# Fitting a nanobody to an OB domain

How can a nanobody cover a surface where aromatic and aliphatic side chains lie among polar and charged ones? Burying the oily groups is favorable, but polar groups that lose their water need new partners. That is the problem posed by this target, an OB domain-containing protein from Eubacteriales, of which the sequence shown may be a single domain.

Target: MGKKGTEGESSNDKSSPKTETVSNEQAVETEVPTEAQIEYTAYTTDEMIDDLEANAMNATDKYKGKYIQVTGKLSNIDAQGSYISLSKEANDFTLLSVQCFIKTDEQKEAIKTMNKGDTITLKGKCTDVGEILGYTLNIDSIG

Starting nanobody: DVQLVESGGGLVQAGGSLRLSCAASGFTDNDGNMYWGRQAPGKGREWVSGISDDGDQTAYASSVKGRFTISRDNAKNTLYLQMNNLKPEDTALYYCARIAPDPGANRFELYWGQGTQVTVSS

Predicted structure:
Amino acid sequence: MGKKGTEGESSNDKSSPKTETVSNEQAVETEVPTEAQIEYTAYTTDEMIDDLEANAMNATDKYKGKYIQVTGKLSNIDAQGSYISLSKEANDFTLLSVQCFIKTDEQKEAIKTMNKGDTITLKGKCTDVGEILGYTLNIDSIG
Amino acid sequence: DVQLVESGGGLVQAGGSLRLSCAASGFTDNDGNMYWGRQAPGKGREWVSGISDDGDQTAYASSVKGRFTISRDNAKNTLYLQMNNLKPEDTALYYCARIAPDPGANRFELYWGQGTQVTVSS
Repeated sequence: MGKKGTEGESSNDKSSPKTETVSNEQAVETEVPTEAQIEYTAYTTDEMIDDLEANAMNATDKYKGKYIQVTGKLSNIDAQGSYISLSKEANDFTLLSVQCFIKTDEQKEAIKTMNKGDTITLKGKCTDVGEILGYTLNIDSIG
Repeated sequence: DVQLVESGGGLVQAGGSLRLSCAASGFTDNDGNMYWGRQAPGKGREWVSGISDDGDQTAYASSVKGRFTISRDNAKNTLYLQMNNLKPEDTALYYCARIAPDPGANRFELYWGQGTQVTVSS
């Protein structure tokens, strides 16, 4: 029987305050702002992976929990439609990537028009930084 | 449920070779990087090698580069590690690992096998 290890974490809001605001939303800093209100910082997959290889602690501080726009090479498309992976543009091998969860049917349909090797851009929240898998991101939008 | 079973370990003299296998079951697809790791007695775990889901990308720890070769056969759900020119410092429990997505939790899980012992005598 194998042992289970976890490298990706998307539940940072589960450890957030036990109190929800009253029924009317008044807090300007909720855990789930609308996409229209979110400012995404643009990065490339090359830059993100280089940062992680240089110093994983600094990469975690820089990216984890942040809303980012990522541009990179589509290196894997999950056959079950759960996620895609973005890698560095160079063909130099690393297993580190940006693993992006697909959240909507619209996202799924957009990905079906793509091929491995395409350079694509997407926006999302970086939910975890791991030394083996690289980054985990929840996709907000593609394009 | 998911299961990873390593085999092929044993006792070998320095300079020798071994080929490890890891049979994966309970994974219904081939999407997920796979890895070999090792843990020597009294030491922490170290990553040895990794391979992408379609097998076209590989990585190695500097300590094994040029001596070990990782490969996978997705038709058999099996991961391999060819270990050549073995050294006494390669003595360790070798285990395989596989990533699997957990869409309900929006995260990836990293599953480990129980390992197979490799002992390299001088």

All structures here, and all verdicts on whether an edit strengthens, weakens or preserves binding, are computed rather than measured. Each variant is built on the running best, initially the starting nanobody. CDR1, CDR2 and CDR3 are its binding loops, and numbering is sequential along each chain.

## L110F

Problem. Binder Leu110, in CDR3, touches target Gly5 and Ile132 and shares a backbone hydrogen bond with Gly5. What does an aromatic ring do here?

Solution. The variant ranks about the same and is not kept. Phe110 meets target Ile132 and Leu133, but the pose shifts, losing the Gly5 bond and binder Glu109's salt bridge to target Lys4. Gains and losses may cancel.

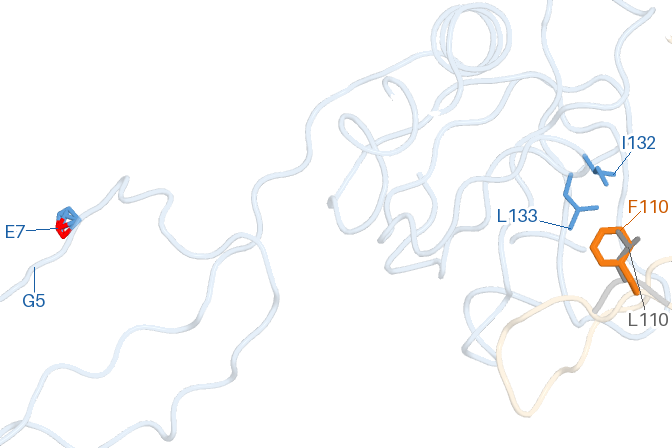
L110F, with the old side chain gray, the new one orange, and target Gly5, Glu7, Ile132 and Leu133 blue. Each close-up shows one of several predicted models, with close polar atoms joined by dashes; only those that persist from model to model count as bonds in the text.

## S52N

Problem. Binder Ser52, in CDR2, grazes target Leu95. How does the larger asparagine fare?

Solution. Predicted binding is essentially unchanged, so serine stays. Asn52 finds no steady partner, suggesting that this position contributes little. The salt bridge to target Lys4 is again lost.

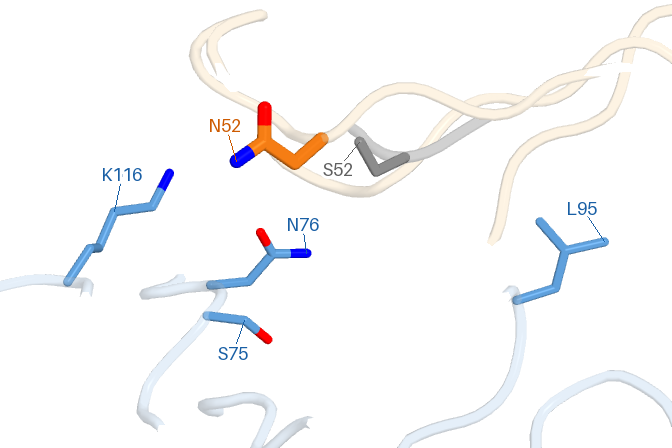
S52N beside target Ser75, Asn76, Leu95 and Lys116.

## Y35F

Problem. Binder Tyr35, in CDR1, lies against target Leu95, Ile132 and Leu133. What follows from removing its hydroxyl?

Solution. The variant is predicted to bind worse and is dropped. It cannot be placed reliably on the target. The hydroxyl seems to matter, although tyrosine's hydrophobic contacts do not explain why.

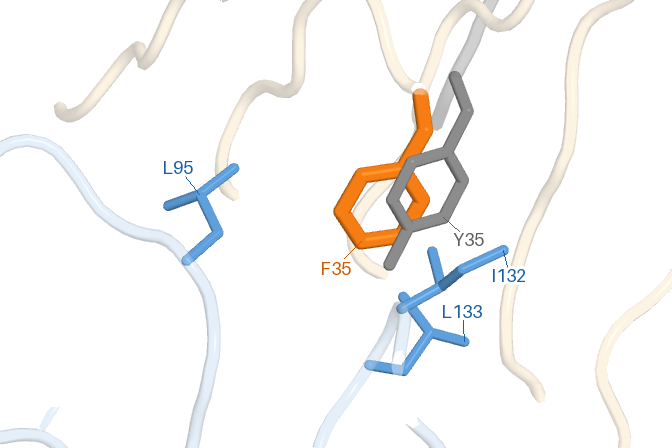
Y35F with target Leu95, Ile132 and Leu133.

## E109Q

Problem. Binder Glu109, in CDR3, forms a salt bridge with target Lys4 and a hydrogen bond with Thr6. What happens when it becomes a neutral amide?

Solution. The ranking holds about level, and the running best stands. Gln109 has no steady contact, and the shifted pose loses further contacts with target Lys4, Gly5 and Thr6. This N-terminal stretch probably offers little grip.

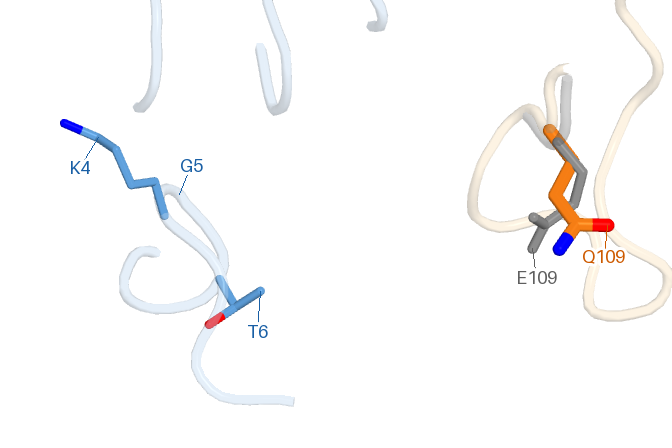
E109Q near target Lys4, Gly5 and Thr6.

## N33D

Problem. Binder Asn33, in CDR1, only brushes target Leu95. What is the effect of a negative charge of similar shape?

Solution. This variant ranks lower and is set aside. Its docking is too uncertain to read contacts from, but a carboxylate near leucine may lose water without gaining a partner.

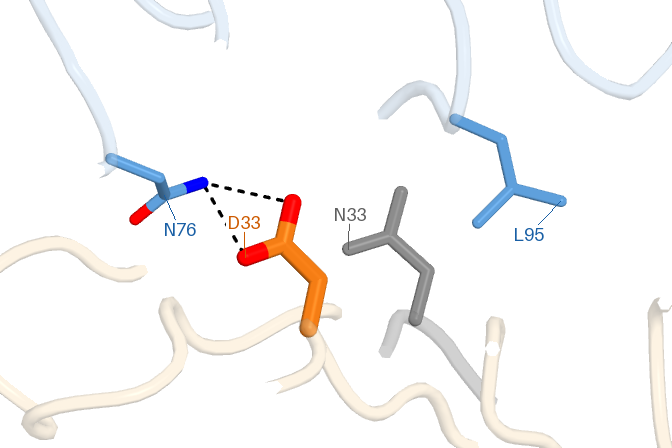
N33D alongside target Asn76 and Leu95.

## G50V

Problem. Binder Gly50, in CDR2, is just within reach of target Phe93 and Leu95. What comes of adding a branched side chain?

Solution. Predicted binding stays similar, and glycine remains. Binder Val50 and Trp47 both settle against target Leu95, while the pose shifts and sheds contacts with Lys4 and Thr6. The rearrangement may offset the added packing.

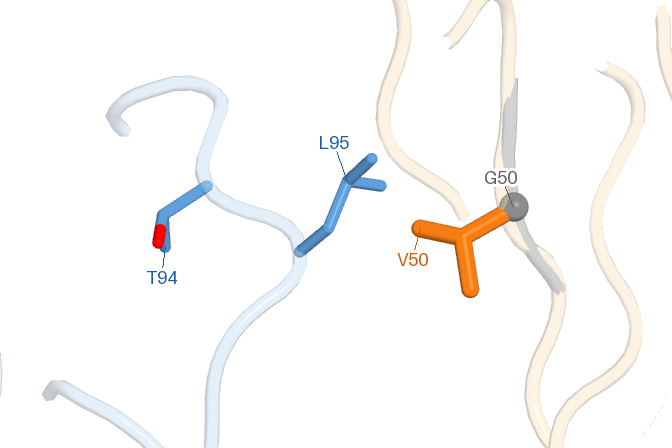
G50V with target Thr94 and Leu95, the old binder overlaid on the new pose.

## E109Y

Problem. Binder Glu109 still pairs with target Lys4 and Thr6. How does a bulky tyrosine compare?

Solution. It ranks about equally and is not adopted. Like glutamine, Tyr109 holds no steady contact, which again suggests that the salt bridge is dispensable.

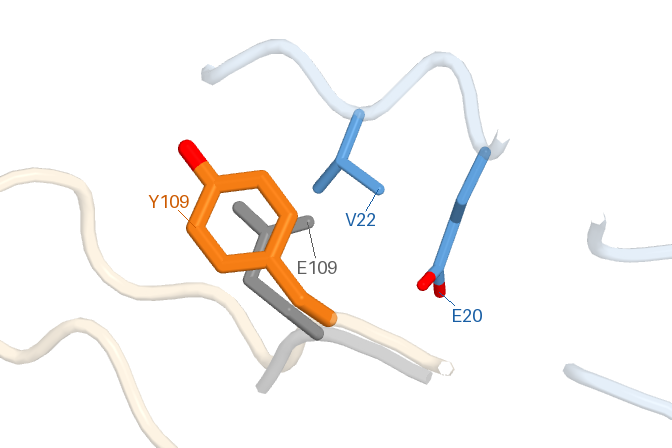
E109Y with target Glu20 and Val22, the old binder overlaid on the new pose.

## D31N

Problem. Binder Asp31, in CDR1, has no lasting contact with the target. Does removing its charge matter?

Solution. The variant is predicted to bind better and becomes the running best. In a shifted pose, binder Asp29 and the backbone of Asn31 hydrogen-bond to target Tyr83, and binder Asn33 bonds to the backbone of target Leu95. Some contacts with target Lys4 and Thr6 go. With Asp29 already near target Asp78, a less negative CDR1 may approach more easily.

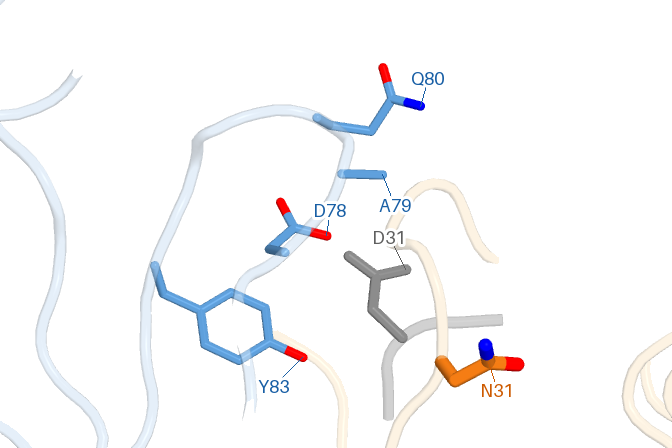
D31N among target Asp78, Ala79, Gln80 and Tyr83.

## F108P

Problem. Binder Phe108, in CDR3, rests on the target's strand residues Tyr83, Gln99, Phe101 and Thr136. How does proline perform there?

Solution. It is predicted to bind more weakly, so phenylalanine stays. No dependable pose emerges. Proline removes the aromatic surface and constrains the backbone, and either could unseat the loop.

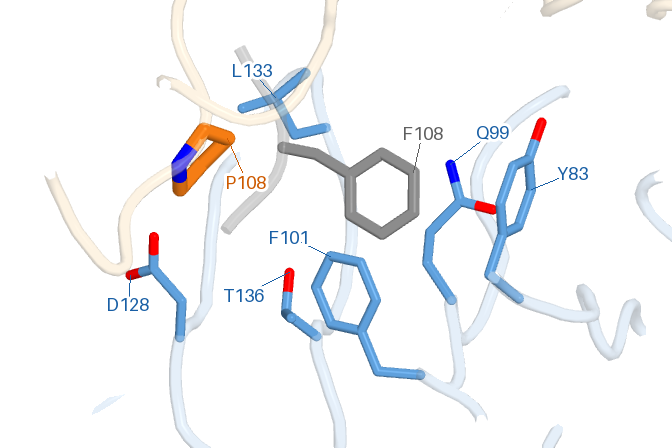
F108P overlaid on the earlier pose, with target Tyr83, Gln99, Phe101 and Thr136.

## F108I

Problem. What if isoleucine replaces binder Phe108 against target Tyr83, Gln99, Phe101 and Thr136?

Solution. The two rank about alike, leaving the running best unchanged. The pose shifts, and Ile108 keeps target Tyr83, Gln99 and Phe101 while trading Thr136 for Leu133. Hydrophobic bulk appears to matter more than aromaticity.

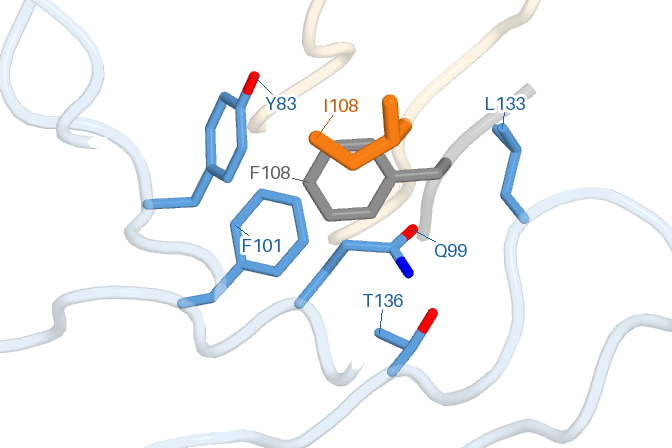
F108I with target Tyr83, Gln99, Phe101, Leu133 and Thr136.

## F108R

Problem. Binder Phe108's partners include the rings of target Tyr83 and Phe101, and aromatic rings can attract cations. How does arginine do?

Solution. It is predicted to bind far worse and is discarded. The modelled complex is unreliable, but burying a charge plausibly costs much more than the rings repay, consistent with isoleucine being tolerated.

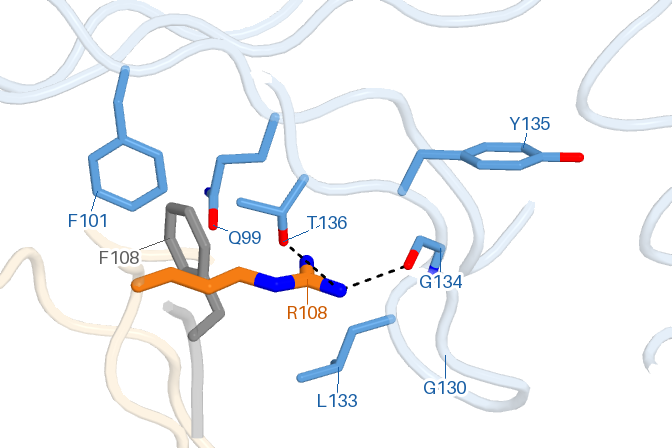
F108R amid target Gln99, Phe101, Leu133, Tyr135 and Thr136.

## G32V

Problem. Binder Gly32, in CDR1, has no steady partner on the target. What does valine change?

Solution. The variant ranks higher, and G32V joins D31N in the running best. Val32 also lacks steady contact. Elsewhere, binder Tyr35 gains contact with target Leu133, binder Pro103 meets target Phe101, and binder Asp53 forms a salt bridge with target Lys116. The hydrogen bonds from binder Asp29 and Asn33 disappear. Valine may act indirectly, by restricting the loop's shape.

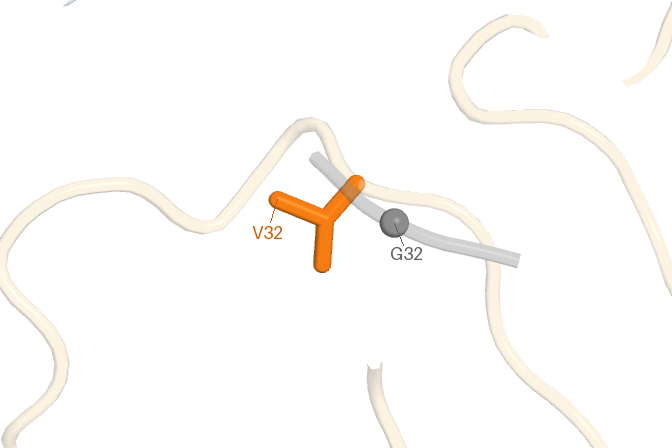
G32V, with no target residue close enough to draw.

## N33R

Problem. Binder Asn33 now makes no consistent target contact. What happens with a long, positive arginine?

Solution. The variant is predicted to bind more tightly, and the edit is carried forward. Arg33 lies along target Leu95 and hydrogen-bonds to Ser97, Gln99 and the backbone of Leu133. Binder Ile99 moves from target Leu133 to Tyr83, and binder Arg107 reaches target Asp128. Arginine probably supplies reach that asparagine lacks, and hydrogen-bond donors that aspartate lacks.

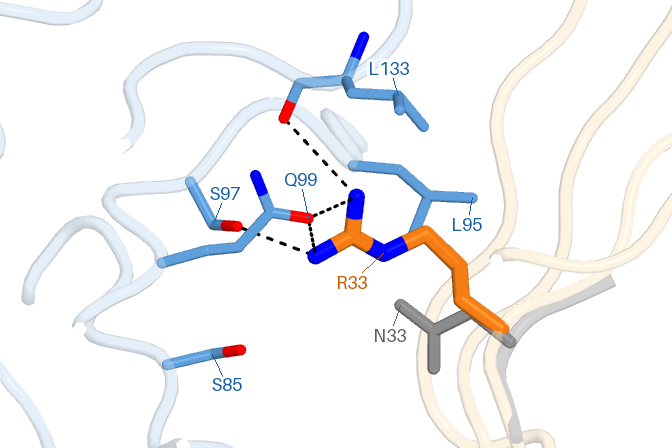
N33R with target Ser85, Leu95, Ser97, Gln99 and Leu133.

## I99E

Problem. Binder Ile99, in CDR3, leans on target Tyr83. How does glutamate suit this spot?

Solution. It ranks lower, so isoleucine is retained. Binder Glu99 touches target Leu133 and hydrogen-bonds to target Gln99, but binder Arg33 loses its own bond to Gln99. The salt bridges from binder Asp53 and Asp54 to target Lys116 also vanish. The acid may be costly to bury and may disturb the arginine's network.

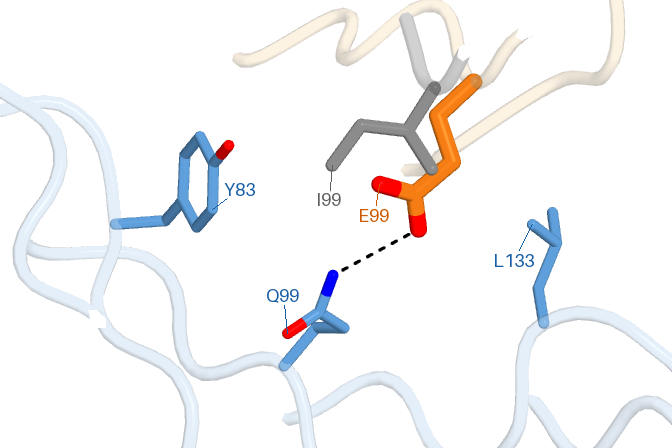
I99E near target Tyr83, Gln99 and Leu133.

## R107K

Problem. Binder Arg107, in CDR3, sits against target Asp128. What does lysine, with the same charge, do?

Solution. Predicted binding is about the same, and arginine stays. Lys107 only skims target Phe101, Asp128 and Thr136, so close packing here seems unnecessary.

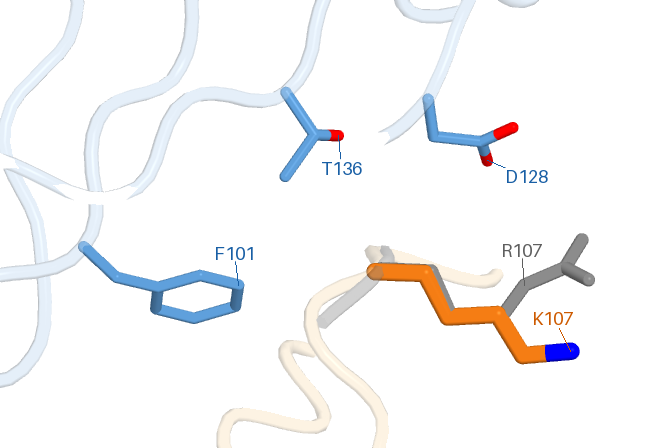
R107K beside target Phe101, Asp128 and Thr136.

## D31N+G32V+N33R

The overall best design carries these neighboring CDR1 edits. It ranks far higher than the start, and its predicted interface is moderately confident.

Final nanobody: DVQLVESGGGLVQAGGSLRLSCAASGFTDNNVRMYWGRQAPGKGREWVSGISDDGDQTAYASSVKGRFTISRDNAKNTLYLQMNNLKPEDTALYYCARIAPDPGANRFELYWGQGTQVTVSS

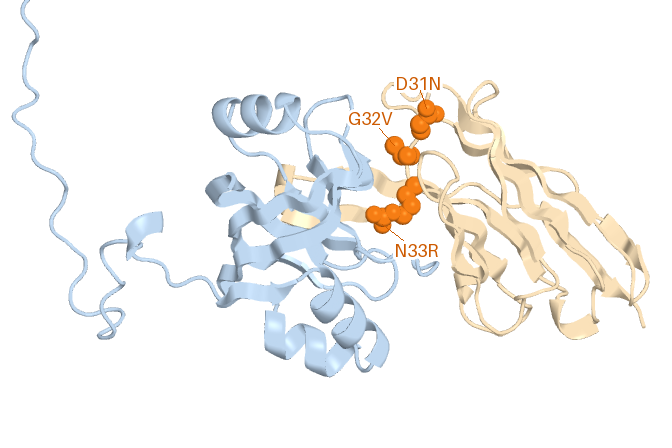
The final complex, with the target pale blue, the binder pale orange and the D31N+G32V+N33R side chains as orange spheres.

## What this target wants

The predictions favor hydrophobic cover for target Tyr83 and Phe101, supplied by phenylalanine or isoleucine at binder position 108 together with Ile99, Pro101 and Pro103. They favor tyrosine, hydroxyl included, at binder position 35 against target Ile132 and Leu133, and a long hydrogen-bond donor, arginine, at position 33 to reach target Ser97 and Gln99. Neutral Asn31 and branched Val32 appear to help seat the binder, while its Asp53 and Asp54 pair with target Lys116.

The predictions disfavor acids at binder positions 31, 33 and 99, phenylalanine at 35, and proline or especially arginine at 108. They give little reason to pursue contacts with the target's N-terminal stretch, several of which are lost at no evident cost.